Q: One residue stands out at this binding site: a tryptophan in a loop of the target, with a broad aromatic face and a polar ring nitrogen. The target is an LHH domain-containing protein from Paenibacillus, and the sequence shown may be one domain of it. The binder is a 65-residue, three-helix miniprotein.
Target sequence: MDGDGSGGKKSGAEGTGEGRLKPTKLSSERTQLDWLPDKYTAVEVKGSVKVAGKDVDVSRRVYQIEIDKNYVPKDPAAGGLTNKELMSKGKSPYVAKDGVESKVELHHLIQKEPGGMVEIAESTHDKYSSQLHGLVEDGNSFRNDPLLEKQYNNFRSNYWKMRANEE
Starting binder sequence: MSEEERAYEEAQKMAKEFFEEGMTFEEALEKIVEFLKKRNKEVDIEFIKEAVNFIAIMMYESGEQ

Computed backbone of the complex, before any changes:
């Protein structure tokens, strides 16, 4: 273990959440990329998660979209919680555009874990799924590996908890 | 900036330009990889695919307006 407790806002019981700690888990740092449209922010996520009792490095780049942390989704599954509250529980937040509400997904940019990711609305992901089908290289898929699937699920939950406390 | 990070960023800039010209993803990726390999034979193709895939997604989203 890295010697520091995970006292960030991930648990909701500890830490200030004001800036990036030297974490035992996940932290992020923005990367300036002048050619990206304003709606995307690139962050470098660094840290590890536990998988079968071992710390596994899950560092990766994530392209983030804007998320209104105070928004309360209309989807009954959200239980009346704000996006920030959902994210603090490790759950996906929602966006609403032109009156259409959609859950935000993390999408691997290639079918490899760990690997770079993009935040994308579920409805947008559905539109791109056919186009992305032809982009699968003849390499590996992590979806059939139970340890990599567990690794990603742990990353996703901790990622949203981390982002709940980002500025 | 590492040579790998420079290749990643150059791939994104090239992909954006190629897609704006109407090139398919497969055509753009092939040209980008070929170009980058001439300068560095050890370029990480998966890392370049990641870079290009993001630009493709970004371009699709921009076209929804």
């Amino acid at each position: 273990m890295d010697g520091d407790g995970s006292g960030g806002k991930k648990s909701g019981a500890e830490g200030t959440g004001e800036g990036r700690l030297k974490p035992t888990k996940l932290s992020s740092e923005r990367t300036q990329l002048d050619w990206l449209p304003d709606k995307y922010t690139a962050v470098e996520v660094k840290g590890s998660v536990k998988v079968a009792g071992k710390d596994v490095d899950v560092s990766r780049r994530v392209y983030q979209i804007e998320i209104d942390k105070n928004y309360v989704p209309k989807d009954p599954a959200a239980g009346g919680l704000t996006n920030k509250e959902l994210m603090s529980k490790g759950k996906s937040p929602y966006v609403a555009k032109d009156g259409v509400e959609s859950k935000v997904e993390l999408h691997h940019l290639i079918q490899k874990e760990p690997g770079g990711m993009v935040e994308i609305a579920e409805s947008t992901h559905d539109k791109y799924s056919s186009q992305l089908h032809g982009l699968v290289e003849d390499g590996n898929s992590f979806r059939n590996d139970p340890l990599l699937e567990k690794q990603y699920n742990n990353f996703r939950s901790n990622y949203w908890k981390m982002r709940a406390n980002e500025e | 900036m590492s040579e790998e990070e420079r290749a990643y960023e150059e791939a994104q800039k090239m992909a954006k330009e190629f897609f704006e010209e109407g090139m398919t993803f497969e055509e753009a990726l092939e040209k980008i990889v070929e170009f980058l390999k001439k300068r560095n034979k050890e370029v990480d193709i998966e890392f370049i695919k990641e870079a290009v895939n993001f630009i493709a997604i970004m371009m699709y989203e921009s076209g929804e307006q």
What does the starting binder do around that tryptophan, and elsewhere?

A: The tryptophan is the target's Trp35. Helix 1 of the binder covers it with Glu9, Gln12 and Lys13, and Gln12 also hydrogen-bonds to both Trp35 and the target's Tyr63. Helix 3 supplies most of the rest. Its Phe54 sits in a greasy pocket formed by the target's Leu36, Tyr40, Tyr63, Leu109 and Val118, while Ile57 and Tyr60 reach the target helix carrying Tyr128. Helix 2 adds Phe25, against the target's Leu135. Every structure and every binding effect discussed here comes from computation; nothing has been measured. Each step starts from the best design so far, and its mutations are kept only if the result scores higher.

Q: Start with that pocket. What happens with E26Q + F54L, where Glu26 on helix 2 has only a slight contact with the target's Leu135?

A: The pair scores far below the best design so far, so neither mutation is kept. Phe54 touches five target residues, and the model finds no dependable placement for the variant. Leucine is still greasy but smaller and not aromatic, so it may fill the pocket less well. Because Glu26 changes too, the loss can't be pinned on Phe54 alone.

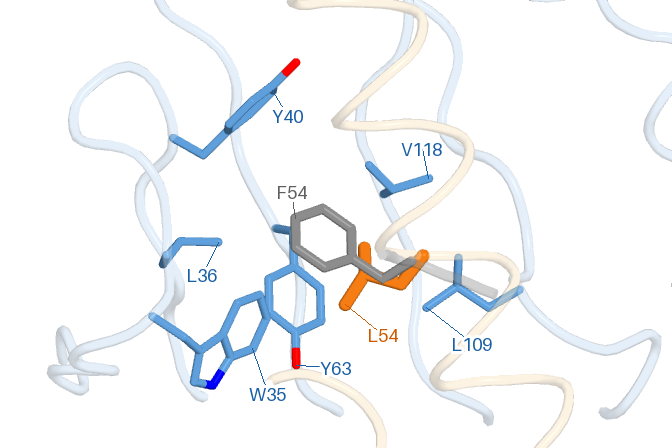
Close-up of F54L, with the old side chain in gray, the new one in orange and the target's Trp35, Leu36, Tyr40, Tyr63, Leu109 and Val118 in blue. Here and below, any dashes link polar atoms that lie close in one sampled model; some don't hold up in repeat predictions, and the text doesn't count them.

Q: What about a polar side chain in the same pocket, with a larger aromatic on helix 2: F25W + F54Q?

A: The predicted effect is strongly negative, and the best design so far stays as it was. Phe25 lies against the target's Leu135, and Phe54 is surrounded by mostly greasy target residues. No reliable pose emerges for the variant. A likely reason is that glutamine brings polarity where the pocket offers mainly greasy surface, though the step doesn't separate its effect from that of Trp25.

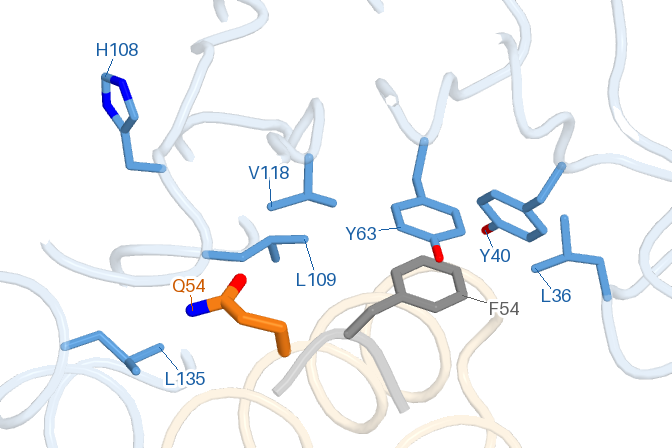
Close-up of F54Q beside the target's Leu36, Tyr40, Tyr63, His108, Leu109, Val118 and Leu135.

Q: Move to helix 1. Tyr8 hydrogen-bonds to the target's Tyr63. What does Y8E do?

A: It scores above the best design so far, so Glu8 is carried forward. The new side chain keeps a hydrogen bond to the target's Tyr63, forms a salt bridge with the target's Arg61 and rests against Trp35. The probable gain is charge: a negative side chain now meets a positive one. Elsewhere, the binder's Glu46 comes up against the target's Ile110 and Lys112, and Ile57 gains Ile120, while Glu61 loses its packing against Tyr40.

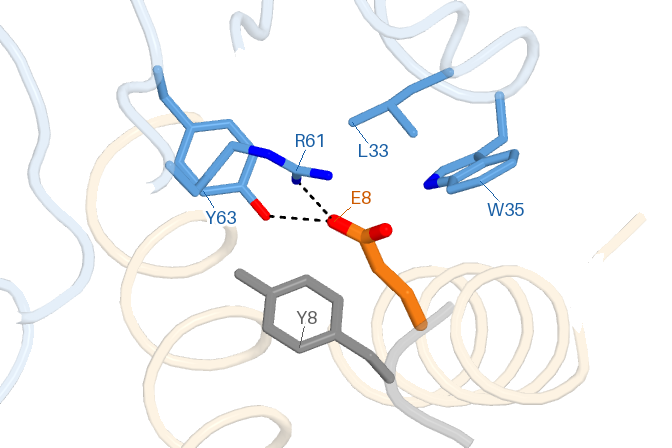
Close-up of Y8E with the target's Leu33, Trp35, Arg61 and Tyr63.

Q: Now a neighbor of Phe54 on helix 3. Ile55 has just a light contact with the target's Leu36. What does I55F do?

A: This single mutation is predicted to be highly damaging, and Ile55 stays. The modelled complex loses any trustworthy arrangement, so there are no new contacts to read. Phenylalanine is larger than isoleucine, and the extra bulk may not be accommodated here. A small contact in the model doesn't mean a position is free to change.

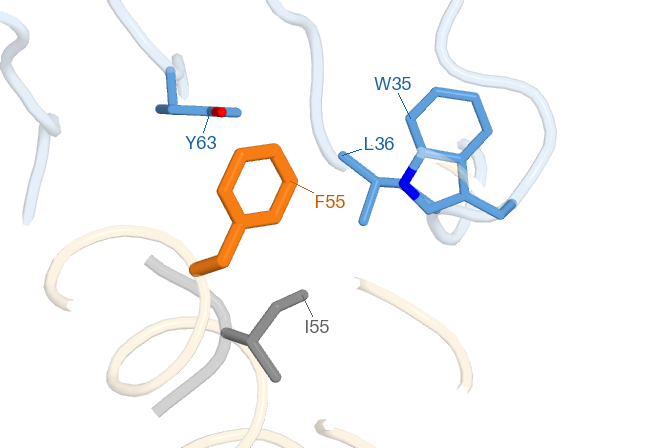
Close-up of I55F, with the variant laid onto the earlier design's pose, near the target's Trp35, Leu36 and Tyr63.

Q: And F54Q + Y60W, which returns to the pocket and also changes a tyrosine near the end of helix 3?

A: It falls far below the best design so far and is dropped. Before the change, Phe54 fills the pocket around the target's Leu36, Tyr40, Tyr63 and Val118, and Tyr60 lies against the target's Tyr128 and Gln131. Afterward, neither residue has a position the model can support. Polar Gln54 is again a plausible culprit, but Trp60 could contribute.

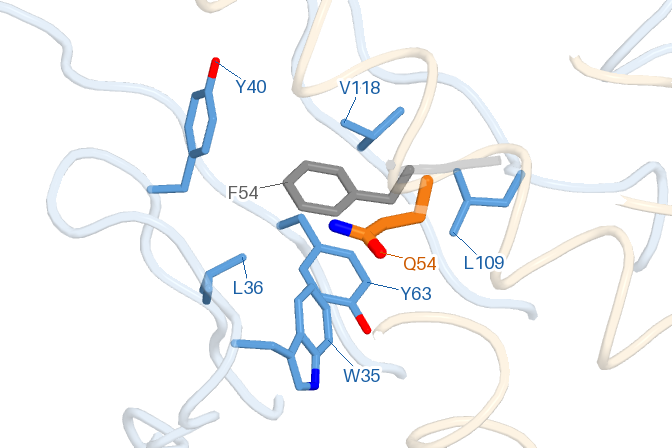
Close-up of F54Q with the target's Trp35, Leu36, Tyr40, Tyr63, Leu109 and Val118.

Q: Suppose two lysines become greasy: K16L + K49L. Lys16, on helix 1, has no lasting contact with the target, while Lys49, on helix 3, lies against the target's Ile110.

A: The predicted effect is negative by a wide margin, so both lysines remain. Leucine might seem a natural partner for Ile110, yet the variant yields no pose worth trusting. The contacts don't explain why, and the two mutations aren't separated.

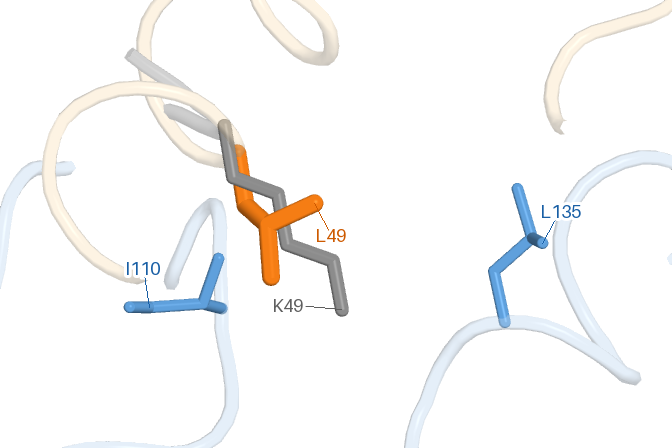
Close-up of K49L, with the variant laid onto the earlier design's pose, near the target's Ile110 and Leu135.

Q: What about changing charge and length on helix 1 with E5K + E9D? Glu5 lightly meets the target's Thr31 and Trp35, and Glu9 rests against Trp35.

A: The double mutant scores far below the best design so far and isn't kept. Some new contacts look attractive: Lys5 pairs with the target's Glu44, and Asp9 holds Trp35 while adding a salt bridge with Arg61. But Lys5 also sits close to Arg61, and that meeting of two positive charges may be part of the cost. Glu8 loses its packing against Trp35, Glu46 its packing against Lys112, and Asn53 its packing against Leu109. The share of each mutation is unknown.

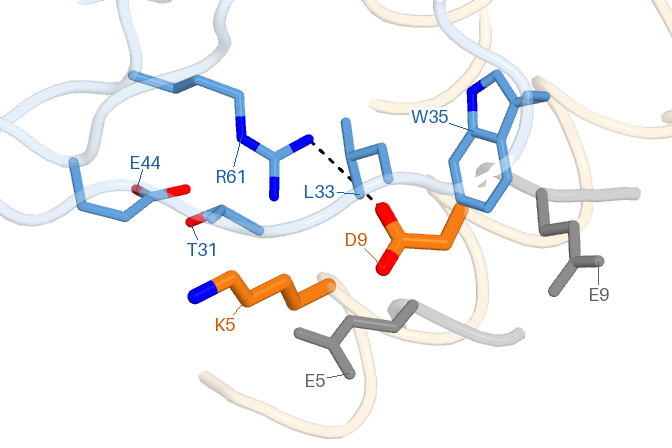
Close-up of E9D and E5K with the target's Thr31, Leu33, Trp35, Glu44 and Arg61.

Q: Glu26 on helix 2 has no steady contact with the target in the current best. What does E26D do alone?

A: It is predicted to be tolerated, scoring about level with the best design so far, which stays unchanged. Aspartate keeps the negative charge on a shorter side chain and makes no steady target contact either. With nothing at the interface gained or lost here, the flat result is unsurprising.

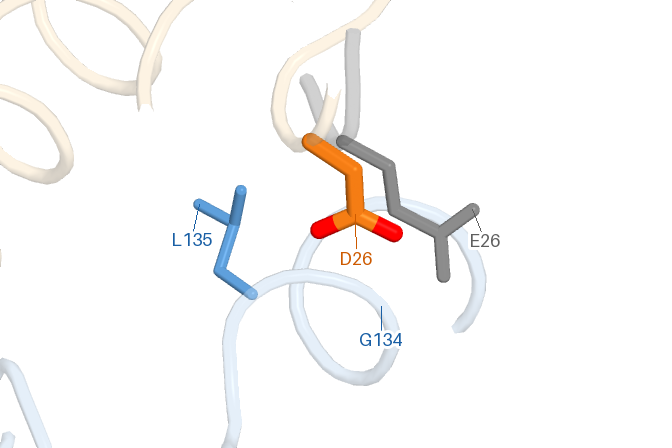
Close-up of E26D near the target's Gly134 and Leu135.

Q: Would the same shortening work at position 8, as E8D?

A: No, it scores below the best design so far, and Glu8 stays. Asp8 keeps the salt bridge with the target's Arg61 but loses both the hydrogen bond to Tyr63 and the contact with Trp35. The shorter side chain probably can't serve all three partners at once. Farther away, Glu46 also loses its contacts with the target's Ile110 and Lys112, including a salt bridge to that lysine.

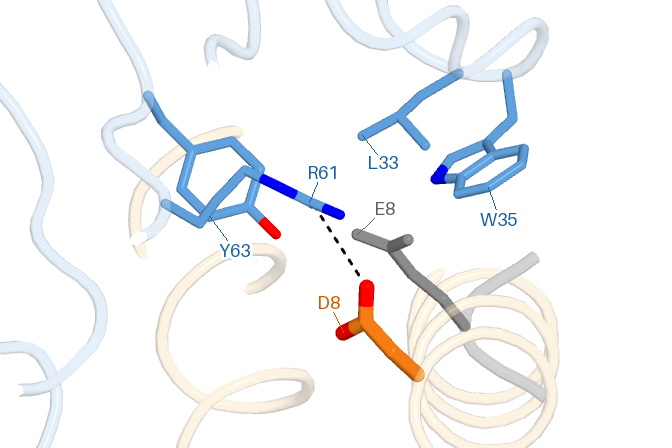
Close-up of E8D with the target's Leu33, Trp35, Arg61 and Tyr63.

Q: Take M1Q + F25L next. Met1 is in the loop before helix 1 and has no steady target contact; Phe25 lies against the target's Leu135. What is the outcome?

A: The predicted effect is positive, and both mutations are carried forward. Leu25 still rests against Leu135, so the greasy contact survives with a smaller side chain, while Gln1 only grazes Trp35. Elsewhere, the binder's Glu64 gains a salt bridge with the target's Lys127, and Lys49 loses its contact with Ile110. That new charge pair may help, but the step doesn't show which mutation matters.

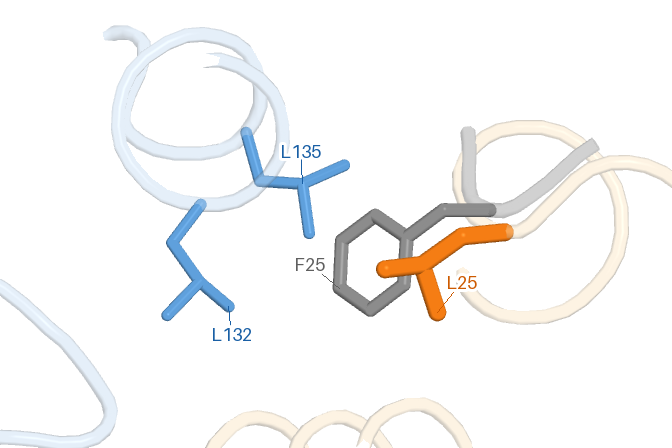
Close-up of F25L with the target's Leu132 and Leu135.

Q: Now Q12L + M58Y. Gln12 hydrogen-bonds to the target's Trp35 and Tyr63, and Met58 on helix 3 lies against Pro37 and Tyr40. What changes?

A: The pair is predicted to be severely damaging, so neither is kept. The binder takes up a different pose: Leu12 ends up against the target's Tyr128 and Gln131, and Tyr58 against Leu109 and Val136. Leucine can't replace glutamine's side-chain hydrogen bonds, which may help explain the move, but Tyr58 could be involved too.

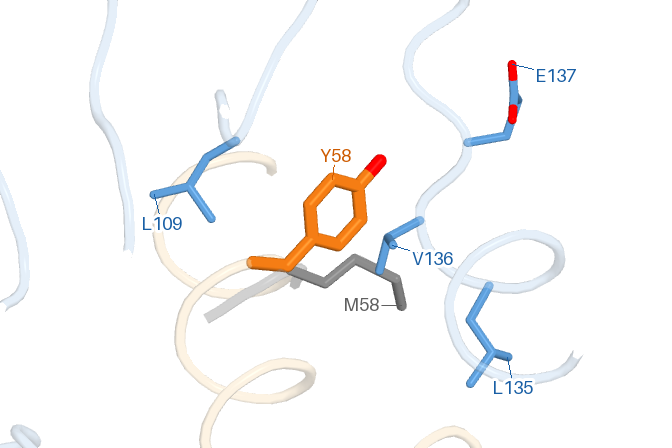
Close-up of M58Y, with the old binder laid onto the new pose, near the target's Leu109, Leu135, Val136 and Glu137.

Q: Then isolate the helix 1 change. What does Q12L do alone?

A: It still scores far below the best design so far, so Gln12 stays. Leu12 does lie against the target's Trp35, but both hydrogen bonds are gone. The pose shifts, costing Glu8, Glu9 and Lys13 their contacts with Trp35 and bringing Glu9 near the target's Asp34, another negative charge. The likely lesson is that greasy contact with the tryptophan doesn't make up for the lost polar bonds.

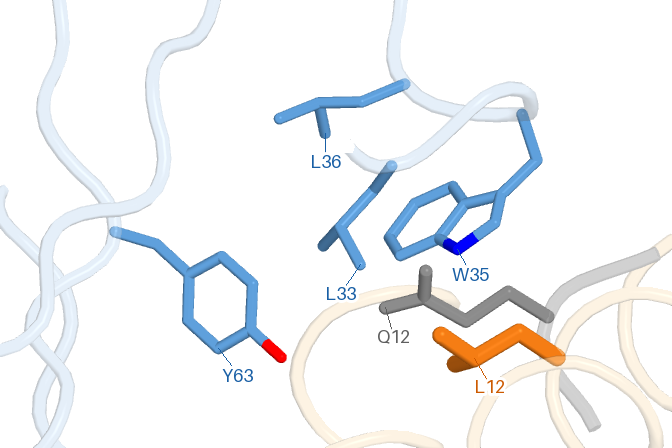
Close-up of Q12L with the target's Leu33, Trp35, Leu36 and Tyr63.

Q: What about E9I + N53A? Glu9 rests against Trp35, while the side chain of Asn53, on helix 3, hydrogen-bonds to the backbone of the target's Leu109.

A: This one scores below the best design so far and is set aside. Ile9 finds no steady target contact, and Ala53 still touches Leu109 but can't form the side-chain hydrogen bond. The pose also shifts, with the loss of Glu8's contact with Trp35, Ile57's with Ile120 and the salt bridge between Glu64 and Lys127. The loss can't yet be divided between the two mutations.

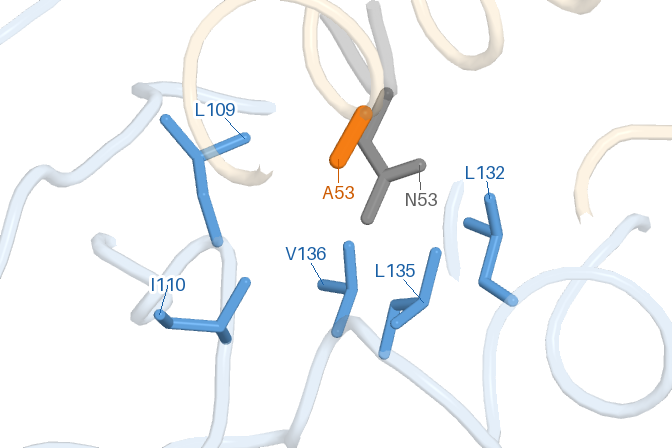
Close-up of N53A with the target's Leu109, Ile110, Leu132, Leu135 and Val136.

Q: Does Q12L fare differently when Lys16, one helical turn along, is also made greasy: Q12L + K16L?

A: The predicted effect is again strongly negative, and the best design so far is unchanged. Leu12 meets Trp35 without the hydrogen bonds of glutamine, and Leu16 makes no steady contact with the target. Glu8 loses Trp35 and Tyr63, Lys13 loses Trp35, and Glu9 again nears Asp34. Since Q12L alone already does badly, it probably accounts for much of the loss; K16L provides no visible rescue.

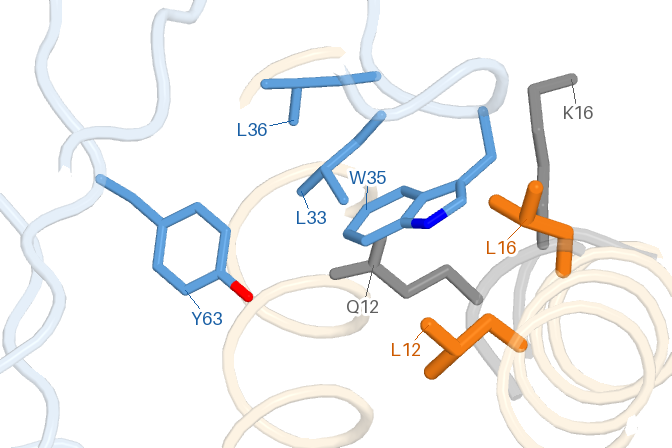
Close-up of Q12L and K16L with the target's Leu33, Trp35, Leu36 and Tyr63.

Q: Consider E9I + F47L. Phe47, near the start of helix 3, lies against the target's Arg61. What follows?

A: The result is below the best design so far, and neither mutation is kept. Ile9 moves to the target's Leu33, and Leu47 has no steady target contact, perhaps because it is smaller than phenylalanine. Gln12, Ile55 and Met58 all gain packing against Trp35, but Gln12 loses its hydrogen bond there and Glu8 its contact. The step alone doesn't say which mutation costs more.

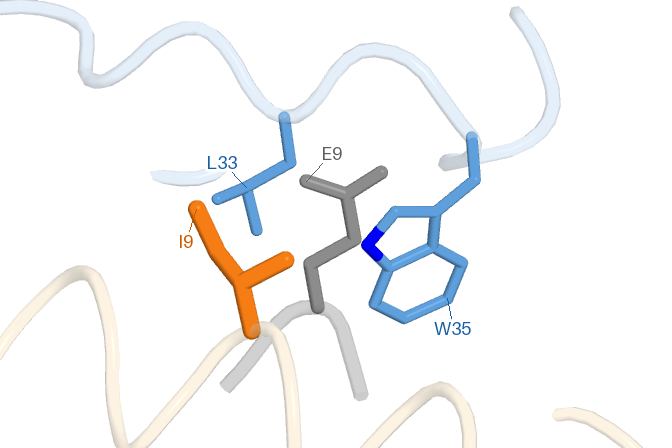
Close-up of E9I with the target's Leu33 and Trp35.

Q: Now separate the helix 3 change from the earlier pair. What does N53A do alone?

A: It is predicted to be very damaging, and Asn53 stays. Ala53 keeps its contact with the target's Leu109 but loses the hydrogen bond to that residue's backbone, a likely part of the cost. Glu9 and Lys13 also lose Trp35, and Phe47 loses Arg61. Oddly, the drop is larger than when E9I came along, and the contacts don't clearly explain that.

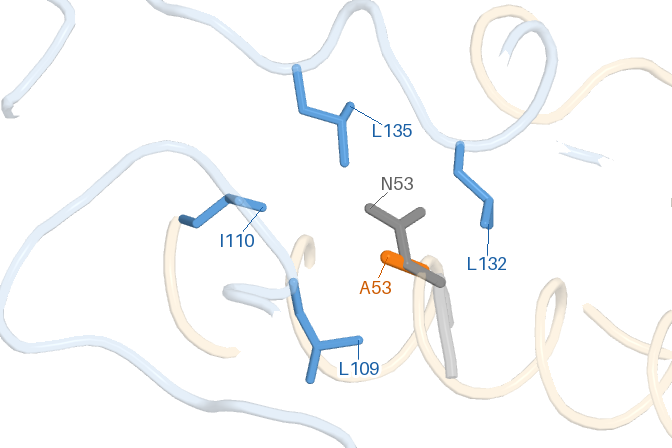
Close-up of N53A with the target's Leu109, Ile110, Leu132 and Leu135.

Q: And the other half, E9I alone?

A: It scores about the same as the best design so far, so Glu9 is retained. Ile9 lies against both Leu33 and Trp35 of the target, a reasonable greasy match. Gln12, Lys16 and Ile55 gain contact with Trp35, while Glu8 loses it and Ile57 loses Ile120. These changes may roughly balance. Position 9 seems not to need its charge, and the losses in the two earlier pairs probably owe more to N53A and F47L.

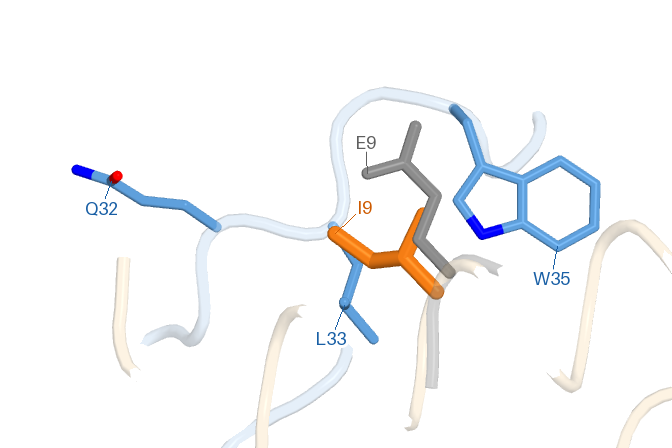
Close-up of E9I with the target's Gln32, Leu33 and Trp35.

Q: What if Phe47 becomes acidic and the first residue greasy: Q1I + F47D?

A: The pair scores far below the best design so far and is rejected. Asp47 gives up the contact with the target's Arg61 and only brushes Lys112, while Ile1 has no steady contact. More strikingly, Glu8 loses everything it had: Trp35, the salt bridge with Arg61 and the hydrogen bond to Tyr63. Asp47 is smaller than phenylalanine and lacks its aromatic ring, which may matter, but Ile1 isn't ruled out.

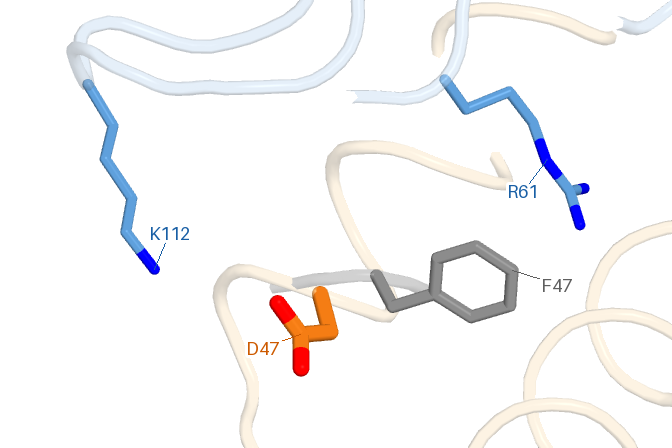
Close-up of F47D with the target's Arg61 and Lys112.

Q: What happens when two acids are neutralized with E8N + E61S? Glu61, near the end of helix 3, hydrogen-bonds to the target's Tyr40 and rests against Thr124.

A: It is predicted to be damaging, scoring below the best design so far, so both glutamates stay. Asn8 has no negative charge for the target's Arg61 and keeps only faint contact with it and Tyr63, a plausible source of the loss. Ser61 still hydrogen-bonds to Tyr40 but no longer reaches Thr124. Phe47 also loses Arg61. How the cost divides is unresolved.

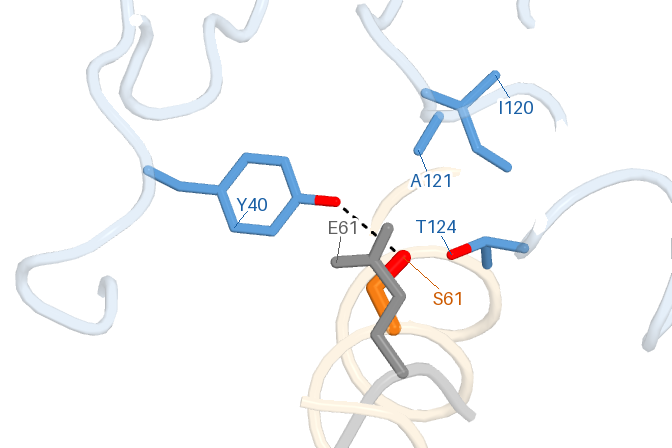
Close-up of E61S with the target's Tyr40, Ile120, Ala121 and Thr124.

Q: Which design is best overall, then?

A: It is the starting binder with Y8E, M1Q and F25L, and it is predicted to score far above the start.
Final binder sequence: QSEEERAEEEAQKMAKEFFEEGMTLEEALEKIVEFLKKRNKEVDIEFIKEAVNFIAIMMYESGEQ

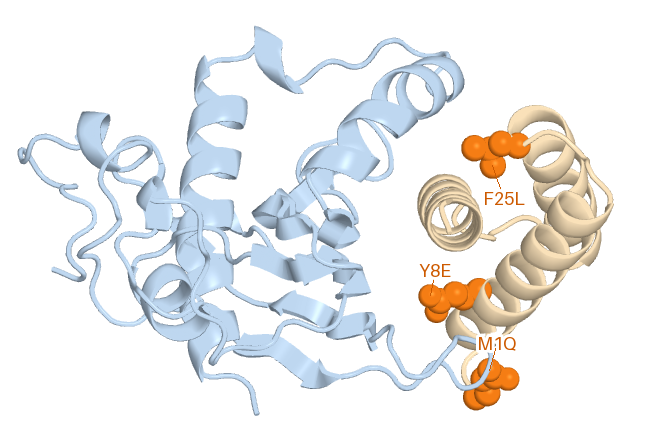
The whole final complex, with the target in pale blue, the binder in pale orange and the side chains that differ from the start shown as orange spheres.

Q: So what does this target want from a binder?

A: The predictions favor a polar, partly acidic helix 1 over the target's Trp35, Arg61 and Tyr63. Position 8 does best with glutamate: tyrosine and aspartate score lower, as does asparagine in a pair. Position 12 wants glutamine, since leucine does badly alone and in both pairs. Position 9 is more forgiving, accepting isoleucine alone.

Helix 3 carries the greasy core. Phenylalanine is favored at 54, where every step that replaces it fails, though always alongside another mutation. Phenylalanine also looks preferable at 47, with the same caution. Asparagine at 53 is better supported, because alanine fails alone as well as in a pair. Isoleucine at 55 should not be enlarged to phenylalanine. On helix 2, leucine at 25 suits the target's Leu135, although its benefit was seen only together with M1Q.

The things to avoid are polar or smaller side chains in the Phe54 pocket, trading hydrogen bonds for grease at 12 or 53, and positive charge near the target's Arg61, a warning that rests on one double mutant. New contacts alone are a poor guide: several variants gain them and still score lower.